The target is methionine--tRNA ligase, the enzyme that attaches methionine to its tRNA, and the sequence here may be just one domain of it.

Target sequence: MSDEPMVPENTPKAEEPKPDPKISINKFFETELRVARILEAERVENADRLLKLQIDLGTERRQLVAGIAESYTPESLIGRSIIVVANLKPARIRGVDSDGMLLAATVDGRAVLASFDGEIPPGTQVG

The site mixes greasy and charged surface. Leu33, Val65, Ile83, Ala91 and Ile93 lie on the target's strands, and Met101, Leu102 and Leu103 in a loop. Around them sit the positively charged Lys27, Arg49, Lys89, Arg92, Arg94 and Arg110. The binder is a 71-residue miniprotein that meets this surface with two helices and the loops at either end.

Starting binder sequence: GRVTLTREQWEALRPSLYYALLVNEYYIRLLPEDASDAAWDRALREARREARANGVPPPVSLYADDEEEEQ

The predicted pose of the binder on its target:
Amino acid sequence: MSDEPMVPENTPKAEEPKPDPKISINKFFETELRVARILEAERVENADRLLKLQIDLGTERRQLVAGIAESYTPESLIGRSIIVVANLKPARIRGVDSDGMLLAATVDGRAVLASFDGEIPPGTQVG
Amino acid sequence: GRVTLTREQWEALRPSLYYALLVNEYYIRLLPEDASDAAWDRALREARREARANGVPPPVSLYADDEEEEQ
Repeated sequence: MSDEPMVPENTPKAEEPKPDPKISINKFFETELRVARILEAERVENADRLLKLQIDLGTERRQLVAGIAESYTPESLIGRSIIVVANLKPARIRGVDSDGMLLAATVDGRAVLASFDGEIPPGTQVG
Repeated sequence: GRVTLTREQWEALRPSLYYALLVNEYYIRLLPEDASDAAWDRALREARREARANGVPPPVSLYADDEEEEQ
């Protein structure tokens, strides 16, 4: 072995990585899905479809931004449990920080949040 | 404890999870920590366009849905 076959999947800083054709299966397995409870919800200024949510993840609280206002009013969300992808790099959306992303189904073009049959402690893993 | 989803529940949520991973892996990760608000919004807009091209439902895949798909 004259050379380490460590092919730089990422060339030395000269090229940005190209997206894989699909998200790798390893990324799906590394994903942390957790149940969170919504503590506060409000609309984002100048973004009619965005809600800013304060959520309880059990060991911490976080802020999320979610584009679900066409389907849910802020008042209807208080106390609701949702599923959050908890191990994403935080983002800034319309100037508002979002640390995670909620999951929703789409039914007839509208977002539909998951529901749970009973109380689930915030922070519970989903898998 | 752990919550286990049924196959039907996974299938209903899989597009949203796919979008979250797509945006994070290919758009958010590439931004510098001090990127401007405009750079963030542009990256998310581009991710939204790619998600639509791949059949991801718009309301879940969009943080600023109808804004500025200016063409």

Both the complexes and the binding outcomes below are computer predictions, not measurements. Each trial changes the parent sequence, meaning the best design so far, and its substitutions are kept only if the result is predicted to bind better.

Trp40 sits on the binder's second helix, where its large aromatic side chain lies against the target's Ala91 and Arg92. The trial is Trp40 to Asp. Classify its effect on interface affinity: enhancing, neutral, or detrimental?

Detrimental, by prediction. Asp40 still reaches Ala91 and Arg92, and its side chain hydrogen-bonds to the backbone of Arg92. The likely reason is that a small charged group cannot replace the broad aromatic surface, even beside a positive residue.

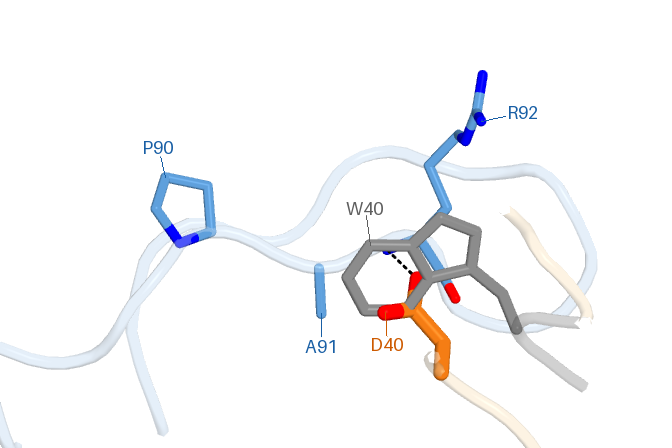
The binder's Trp40 to Asp substitution, with the old side chain in gray, the new one in orange and the target's Pro90, Ala91 and Arg92 in blue. The close-ups each come from a single predicted structure, whose polar contacts are dashed; the text counts only contacts that most of the models share.

Three substitutions come together next: Ala12 to Arg and Leu30 to Met on the first helix, and Ala64 to Leu in a late loop. In the parent sequence, Ala12 lightly meets the target's Ala104 and Ala105, Ala64 grazes its Leu50, and Leu30 has no steady contact. Say we engineer all three into the binder. Gain, loss, or no real change in binding?

No real change is predicted. Arg12 and Met30 behave much like the residues they replace, while Leu64 now brushes the target's Arg49 and Arg94. All three positions appear to lie at the margin of the interface, which would explain the small effect.

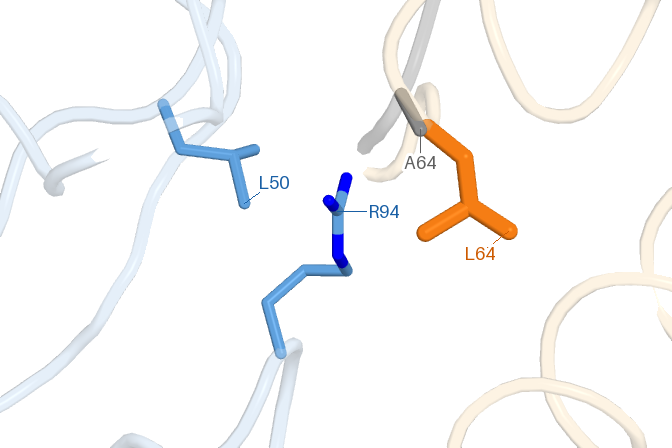
The binder's Ala64 to Leu substitution near the target's Leu50 and Arg94.

Now Arg2 to Tyr, Leu13 to Lys and Tyr63 to Gln are made at once. Arg2 hydrogen-bonds to the target's Gln125, Leu13 nestles against its Leu103 and Ala104, and Tyr63 covers its Val65, Ile93 and Met101. Tell me whether this trio leaves the binder binding the target better or worse than the parent sequence.

Much worse, according to the prediction. The model no longer places the binder reliably, so there are no new contacts to read. Putting a charge at 13 and a polar side chain at 63, both against greasy target surface, is a plausible cause, but the trial cannot divide the blame.

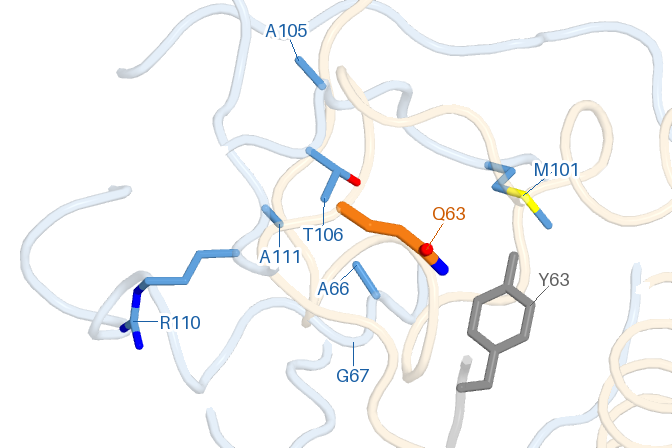
The binder's Tyr63 to Gln substitution, laid onto the earlier pose, with the target's Ala66, Gly67, Met101, Ala105, Thr106, Arg110 and Ala111.

The next trial joins Arg2 to Lys, Leu5 to Ala and Leu30 to Ile. Arg2 holds the target's Gln125 as before, Leu5 fits against its Ile83 and Val126, and Leu30 touches nothing steadily. How would you classify the combined effect on affinity: enhancing, neutral, or detrimental?

The predicted effect is detrimental. Lys2 stays beside Gln125 but loses the hydrogen bond, and Ala5 just grazes the target's Gly127. Ala5 is probably too small to fill Leu5's place, though the substitutions are not separated.

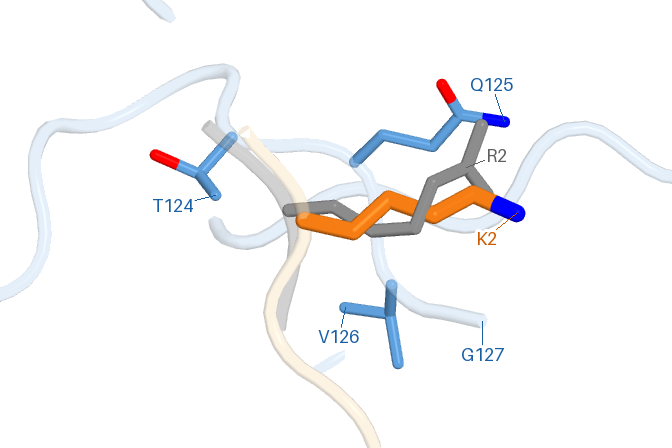
The binder's Arg2 to Lys substitution beside the target's Thr124, Gln125, Val126 and Gly127.

Ser16 to Phe, Trp40 to Asn and Asp66 to Thr follow as a set. Ser16, on the first helix, sits against the target's Leu103 and hydrogen-bonds through its side chain to the backbone of Ala104. Trp40 covers Ala91 and Arg92, and Asp66 has no steady contact. Say we engineer this set into the binder. Gain, loss, or no real change?

A large loss is predicted, again with no trustworthy placement of the binder. Phe16 is far bulkier than Ser and cannot make its hydrogen bond, while Asn40 lacks an aromatic ring. Either could contribute.

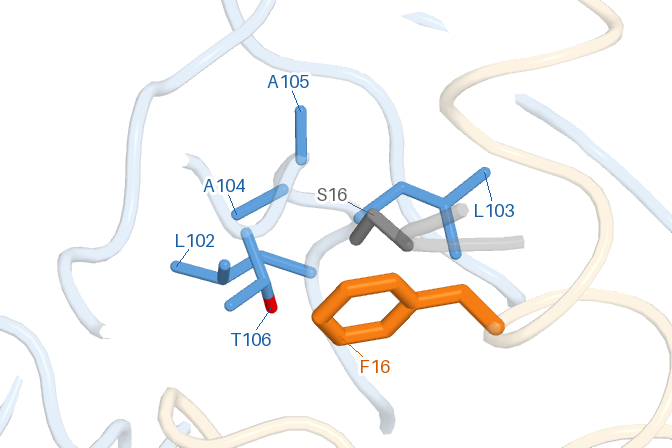
The binder's Ser16 to Phe substitution by the target's Leu102, Leu103, Ala104, Ala105 and Thr106.

Three first-helix residues change next: Ala12 to Ser, Leu17 to Ile and Asn24 to Ala. Ala12 lightly meets the target's Ala104 and Ala105, Leu17 rests on its Phe28 and Leu103, and Asn24 lies against Leu88 and Lys89, with a side-chain hydrogen bond to the backbone of Lys89. Does the binder now bind better or worse than the parent sequence?

Worse, the prediction says. Ile17 keeps both of its neighbors and Ser12 still grazes Ala105, but Ala24 retains only Leu88. The missing Asn24 hydrogen bond is a reasonable suspect, not a proven one.

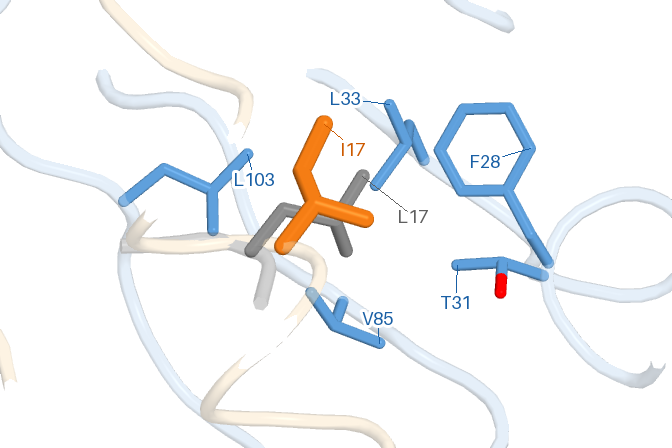
The binder's Leu17 to Ile substitution among the target's Phe28, Thr31, Leu33, Val85 and Leu103.

Back to the second helix, where Trp40 still covers the target's Ala91 and Arg92. This time the only substitution is Trp40 to Tyr. Classify its effect on interface affinity: enhancing, neutral, or detrimental?

Strongly enhancing, by prediction, so Tyr40 joins the parent sequence. Tyr40 meets the same two target residues. It keeps an aromatic ring there in a smaller side chain, which may fit better, but the contacts alone do not explain so large a gain.

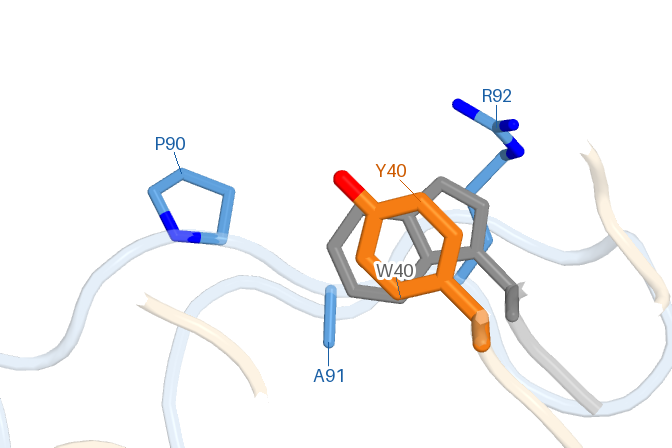
The binder's Trp40 to Tyr substitution beside the target's Pro90, Ala91 and Arg92.

Tyr27, on the binder's first helix, has no steady contact with the target. Say we engineer Tyr27 to Phe, which removes only a hydroxyl group. Gain, loss, or no real change in binding?

No real change is expected. Phe27 does settle against the target's Ala91 and Ile93, a sensible place for a ring without a polar group. Meanwhile the binder's Leu62 loses its contact with the target's Leu102, which may offset the benefit.

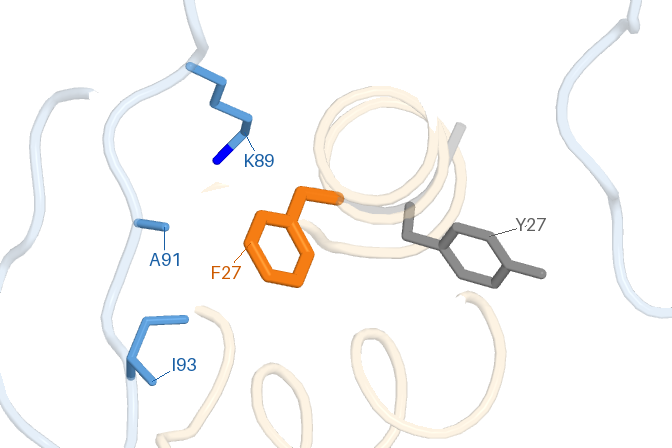
The binder's Tyr27 to Phe substitution near the target's Lys89, Ala91 and Ile93.

The next trial combines Ala12 to Glu, Asn24 to Ala and Asp37 to Glu. Ala12 lightly meets the target's Ala104 and Ala105, Asn24 hydrogen-bonds to the backbone of Lys89, and Asp37, on the second helix, forms a salt bridge with Arg92 and touches Gly95. Tell me whether the binder ends up better or worse than the parent sequence.

Much worse, in the model's estimate. Glu37 keeps the salt bridge with Arg92, so lost charge pairing there is not the explanation. Ala24 again gives up the hydrogen bond, and Glu12 brings a charge close to Ala105; the trial does not say which matters more.

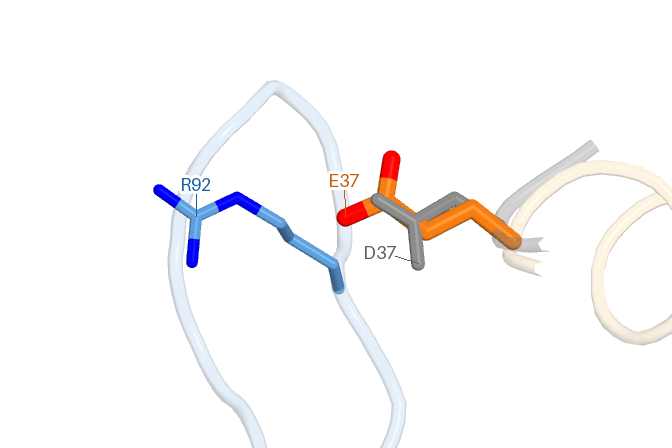
The binder's Asp37 to Glu substitution by the target's Arg92, with the old binder laid onto the new pose.

Ser16 still sits against the target's Leu103 and hydrogen-bonds to the backbone of Ala104. Ser16 to Thr, made alone, adds one methyl group and keeps the hydroxyl. Is the effect on affinity enhancing, neutral, or detrimental?

Detrimental, the prediction suggests. Thr16 keeps both interactions, yet the binder's Leu62 and Tyr63 lose their hold on the target's Leu102 and Met101. The added bulk may be poorly tolerated in this spot.

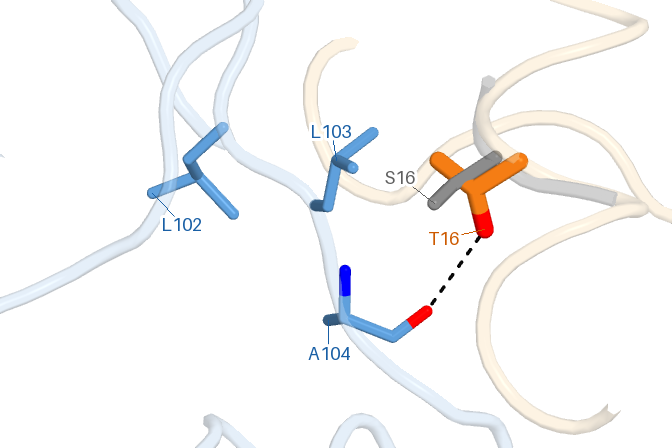
The binder's Ser16 to Thr substitution beside the target's Leu102, Leu103 and Ala104.

Arg2 to Lys returns, now with Leu5 to Phe and Asp65 to Asn. Arg2 hydrogen-bonds to the target's Gln125, Leu5 lies against Ile83 and Val126, and Asp65 has no steady contact in this parent sequence. Say we engineer all three. Gain, loss, or no real change in binding?

A loss is predicted, despite several new contacts. Phe5 adds the target's Phe116 to its neighbors, and Asn65 hydrogen-bonds to the backbone of Asn46. Lys2 once more lacks the bond to Gln125, which may count against the set, but nothing here isolates it.

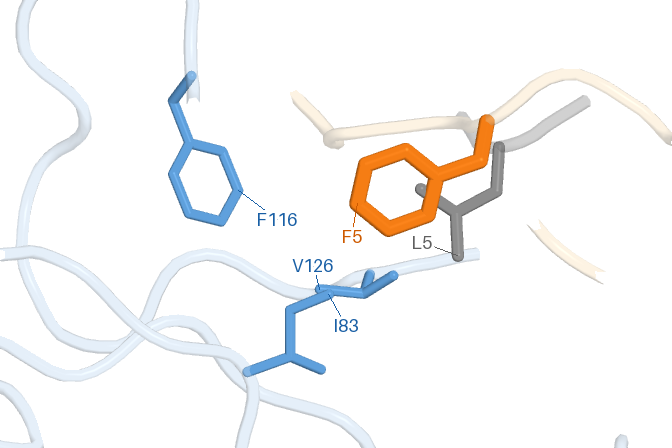
The binder's Leu5 to Phe substitution among the target's Ile83, Phe116 and Val126.

Ser16 to Thr also returns, joined by Tyr40 to Thr and Tyr63 to Phe. Ser16 holds the target's Leu103 and Ala104, Tyr40 covers Ala91 and Arg92, and Tyr63 lies on Ile93 and Met101. Does this leave the binder better or worse than the parent sequence?

Much worse, by prediction. Thr40 hardly reaches Arg92, Phe63 shifts to graze the target's Leu50 and Gly67, and the binder's Asp41 loses its hydrogen bond to the backbone of Arg94. Losing the aromatic ring at 40 probably hurts, though three changes are mixed here.

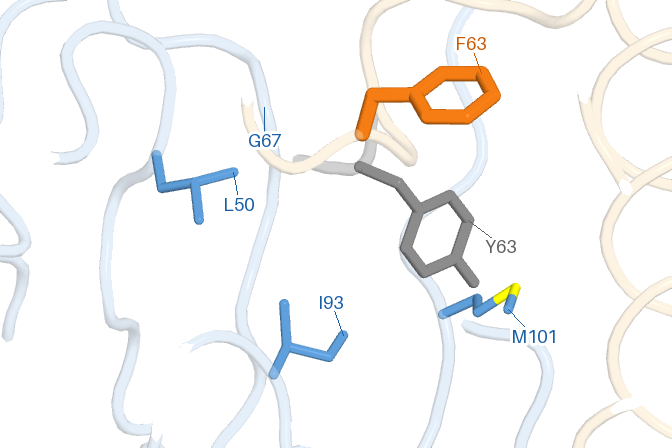
The binder's Tyr63 to Phe substitution near the target's Leu50, Gly67, Ile93 and Met101.

Ile28 lies on the first helix against the target's Lys89 and Ala91, and its own backbone hydrogen-bonds to Lys89. Classify the effect of Ile28 to Glu on interface affinity: enhancing, neutral, or detrimental?

Neutral, as predicted. Glu28 stays by Lys89 and forms a salt bridge with the target's Lys27, but the binder's Glu25 gives up its own salt bridge with that lysine. One charge pairing seems to be exchanged for another.

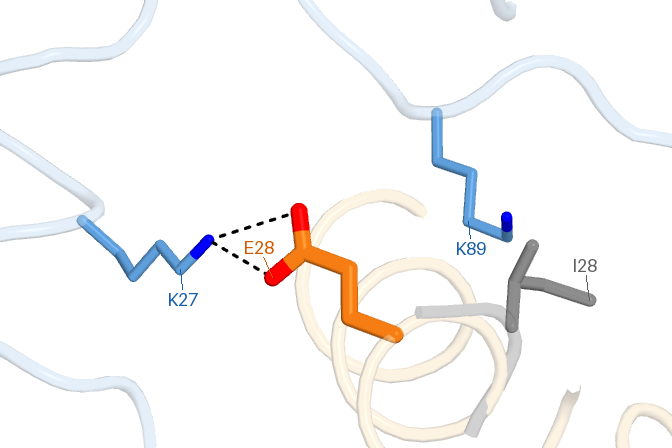
The binder's Ile28 to Glu substitution near the target's Lys27 and Lys89, with the old binder laid onto the new pose.

Next door, the binder's Arg29 rests against the target's Lys89. Say we engineer Arg29 to Lys. Gain, loss, or no real change in binding?

No real change, the prediction says. Lys29 keeps its place by Lys89 and also comes near Lys27, another positive residue. The substitution preserves the charge, which probably explains the small effect.

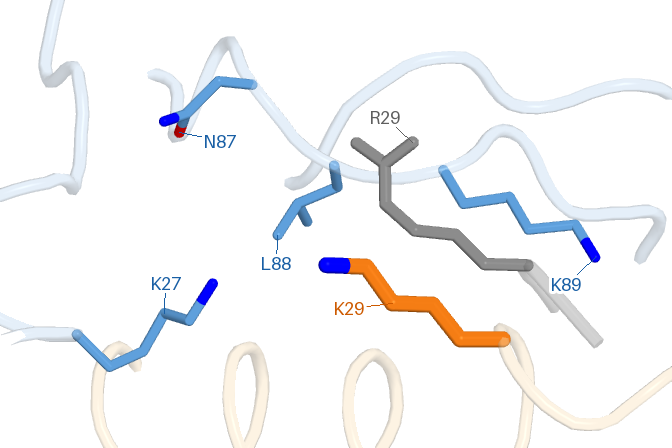
The binder's Arg29 to Lys substitution around the target's Lys27, Asn87, Leu88 and Lys89.

Two familiar substitutions, Tyr27 to Phe and Ile28 to Glu, now come together with Pro59 to Ala. Tyr27 has no steady contact, Ile28 lies on the target's Lys89 and Ala91, and Pro59, in a loop, just grazes Thr106. Tell me whether the binder becomes better or worse than the parent sequence.

Better, according to the prediction, and all three are carried forward. Phe27 rests on the target's Ala91 and Ile93, Glu28 stays by Lys89, and Ala59 meets Arg110. A greasy ring on greasy surface and a negative charge near a positive one both make sense. Still, each looked neutral alone, and Ala59 is never tested alone, so the gain belongs to the set.

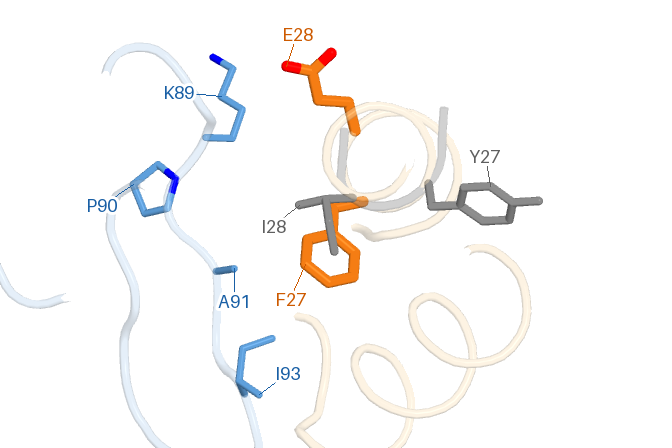
The binder's Ile28 to Glu and Tyr27 to Phe substitutions near the target's Lys89, Pro90, Ala91 and Ile93.

Leu44, on the second helix, lies against the target's Ile93. The trial trims it to a smaller greasy residue, Leu44 to Val. Would you class the effect on affinity as enhancing, neutral, or detrimental?

Enhancing, by prediction, and Val44 enters the parent sequence. Val44 itself only grazes Ile93, while the backbone of the binder's Phe27 gains a hydrogen bond to Lys89. The smaller side chain may let the helices settle more favorably, but the contacts give only thin support.

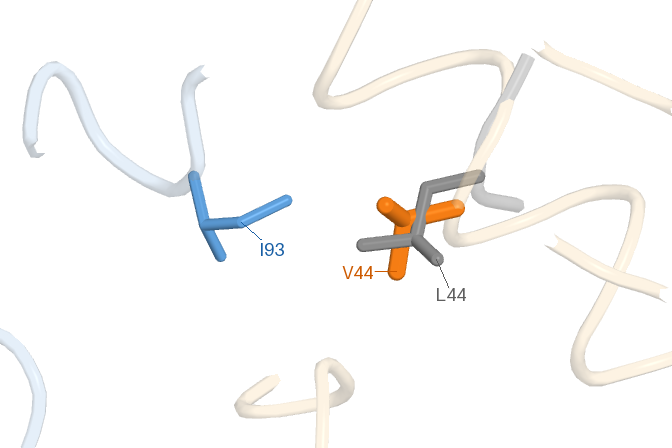
The binder's Leu44 to Val substitution beside the target's Ile93.

Ala12 to Leu, Ala35 to Glu and Tyr40 to Thr make up the next trial. Ala12 lightly meets the target's Ala104 and Ala105, the backbone of Ala35 hydrogen-bonds to Arg92, and Tyr40 covers Ala91 and Arg92. Say we engineer them together. Gain, loss, or no real change?

A large loss is predicted. Leu12 changes little in its contacts, Glu35 has no steady contact, and Thr40 merely grazes Arg92 and Ile93. The missing aromatic surface at 40 is again a likely contributor, with the share due to Glu35 unknown.

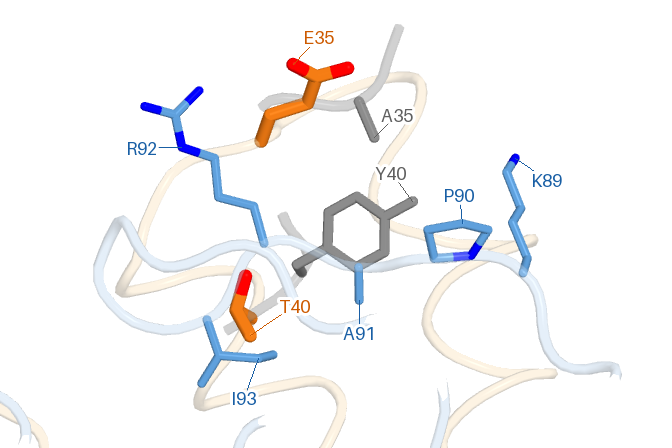
The binder's Tyr40 to Thr and Ala35 to Glu substitutions by the target's Lys89, Pro90, Ala91, Arg92 and Ile93.

Leu62 sits in a binder loop, where its side chain meets the target's Leu102 and its backbone pairs with that of Gly67. With Leu62 to Pro as the only substitution, does the binder bind better or worse than the parent sequence?

Much worse, the model predicts. Pro62 keeps the backbone bond to Gly67 but loses Leu102. That contact also vanishes in trials predicted neutral, so its loss is not a full explanation; proline's rigidity may suit this loop poorly.

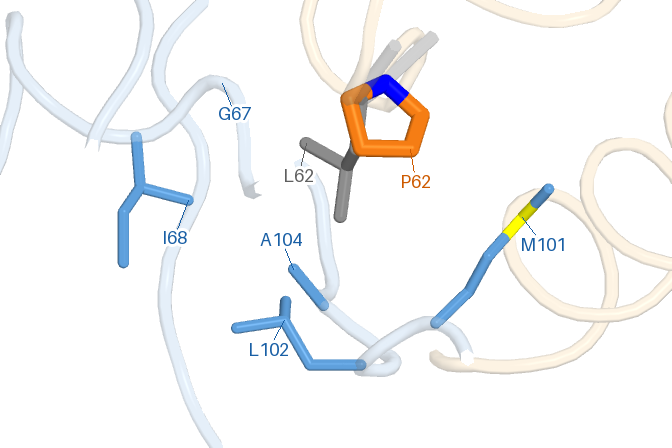
The binder's Leu62 to Pro substitution near the target's Gly67, Ile68, Met101, Leu102 and Ala104.

Ser16 now lies against the target's Leu103 and Ala104 and still hydrogen-bonds to the backbone of Ala104. Classify the effect of Ser16 to Asp on interface affinity: enhancing, neutral, or detrimental?

Highly detrimental, by prediction, even though Asp16 keeps every one of those contacts. A likely reason is that a full negative charge is costly against such greasy surface.

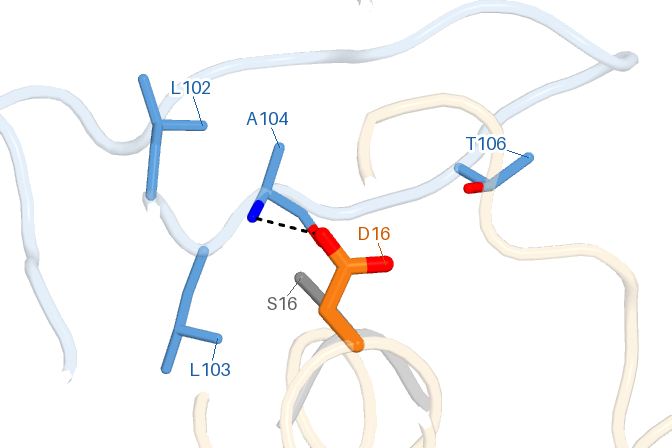
The binder's Ser16 to Asp substitution by the target's Leu102, Leu103, Ala104 and Thr106.

The best design overall is therefore the parent sequence that came out of the Leu44 to Val trial. It carries Phe27, Glu28, Tyr40, Val44 and Ala59, and is predicted to bind far better than the starting binder.

Final binder sequence: GRVTLTREQWEALRPSLYYALLVNEYFERLLPEDASDAAYDRAVREARREARANGVPPAVSLYADDEEEEQ

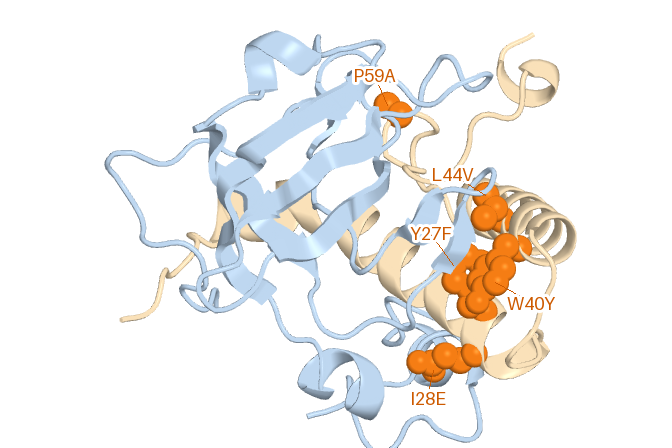
The whole final complex, with the target in pale blue, the binder in pale orange and the side chains that differ from the start as orange spheres.

What does this target want from a binder? The predictions favor an aromatic residue at 40, against the target's Ala91 and Arg92, with Tyr well ahead of Trp. Asp fails there alone, and Asn and Thr appear only in losing sets. They favor a small hydroxyl residue at 16: Ser beats both Thr and Asp in single trials, so avoid extra bulk or charge beside Leu103 and Ala104. At 62, keep Leu and avoid Pro.

Along the first helix, Phe27 suits Ala91 and Ile93, and Glu28 suits the neighborhood of Lys27 and Lys89, though their benefit shows only in company with Ala59. Val is favored over Leu at 44.

Other lessons are more tentative, because the substitutions came in groups. Arg2, Leu5, Leu13, Asn24 and Tyr63 all make contacts worth preserving, and every set that replaces any of them is predicted to do worse. Asp37 and Glu25 offer negative charge to Arg92 and Lys27, a sensible match for this positively charged rim. Above all, a kept contact is no guarantee: Asp16 holds all of its neighbors and still loses badly by prediction.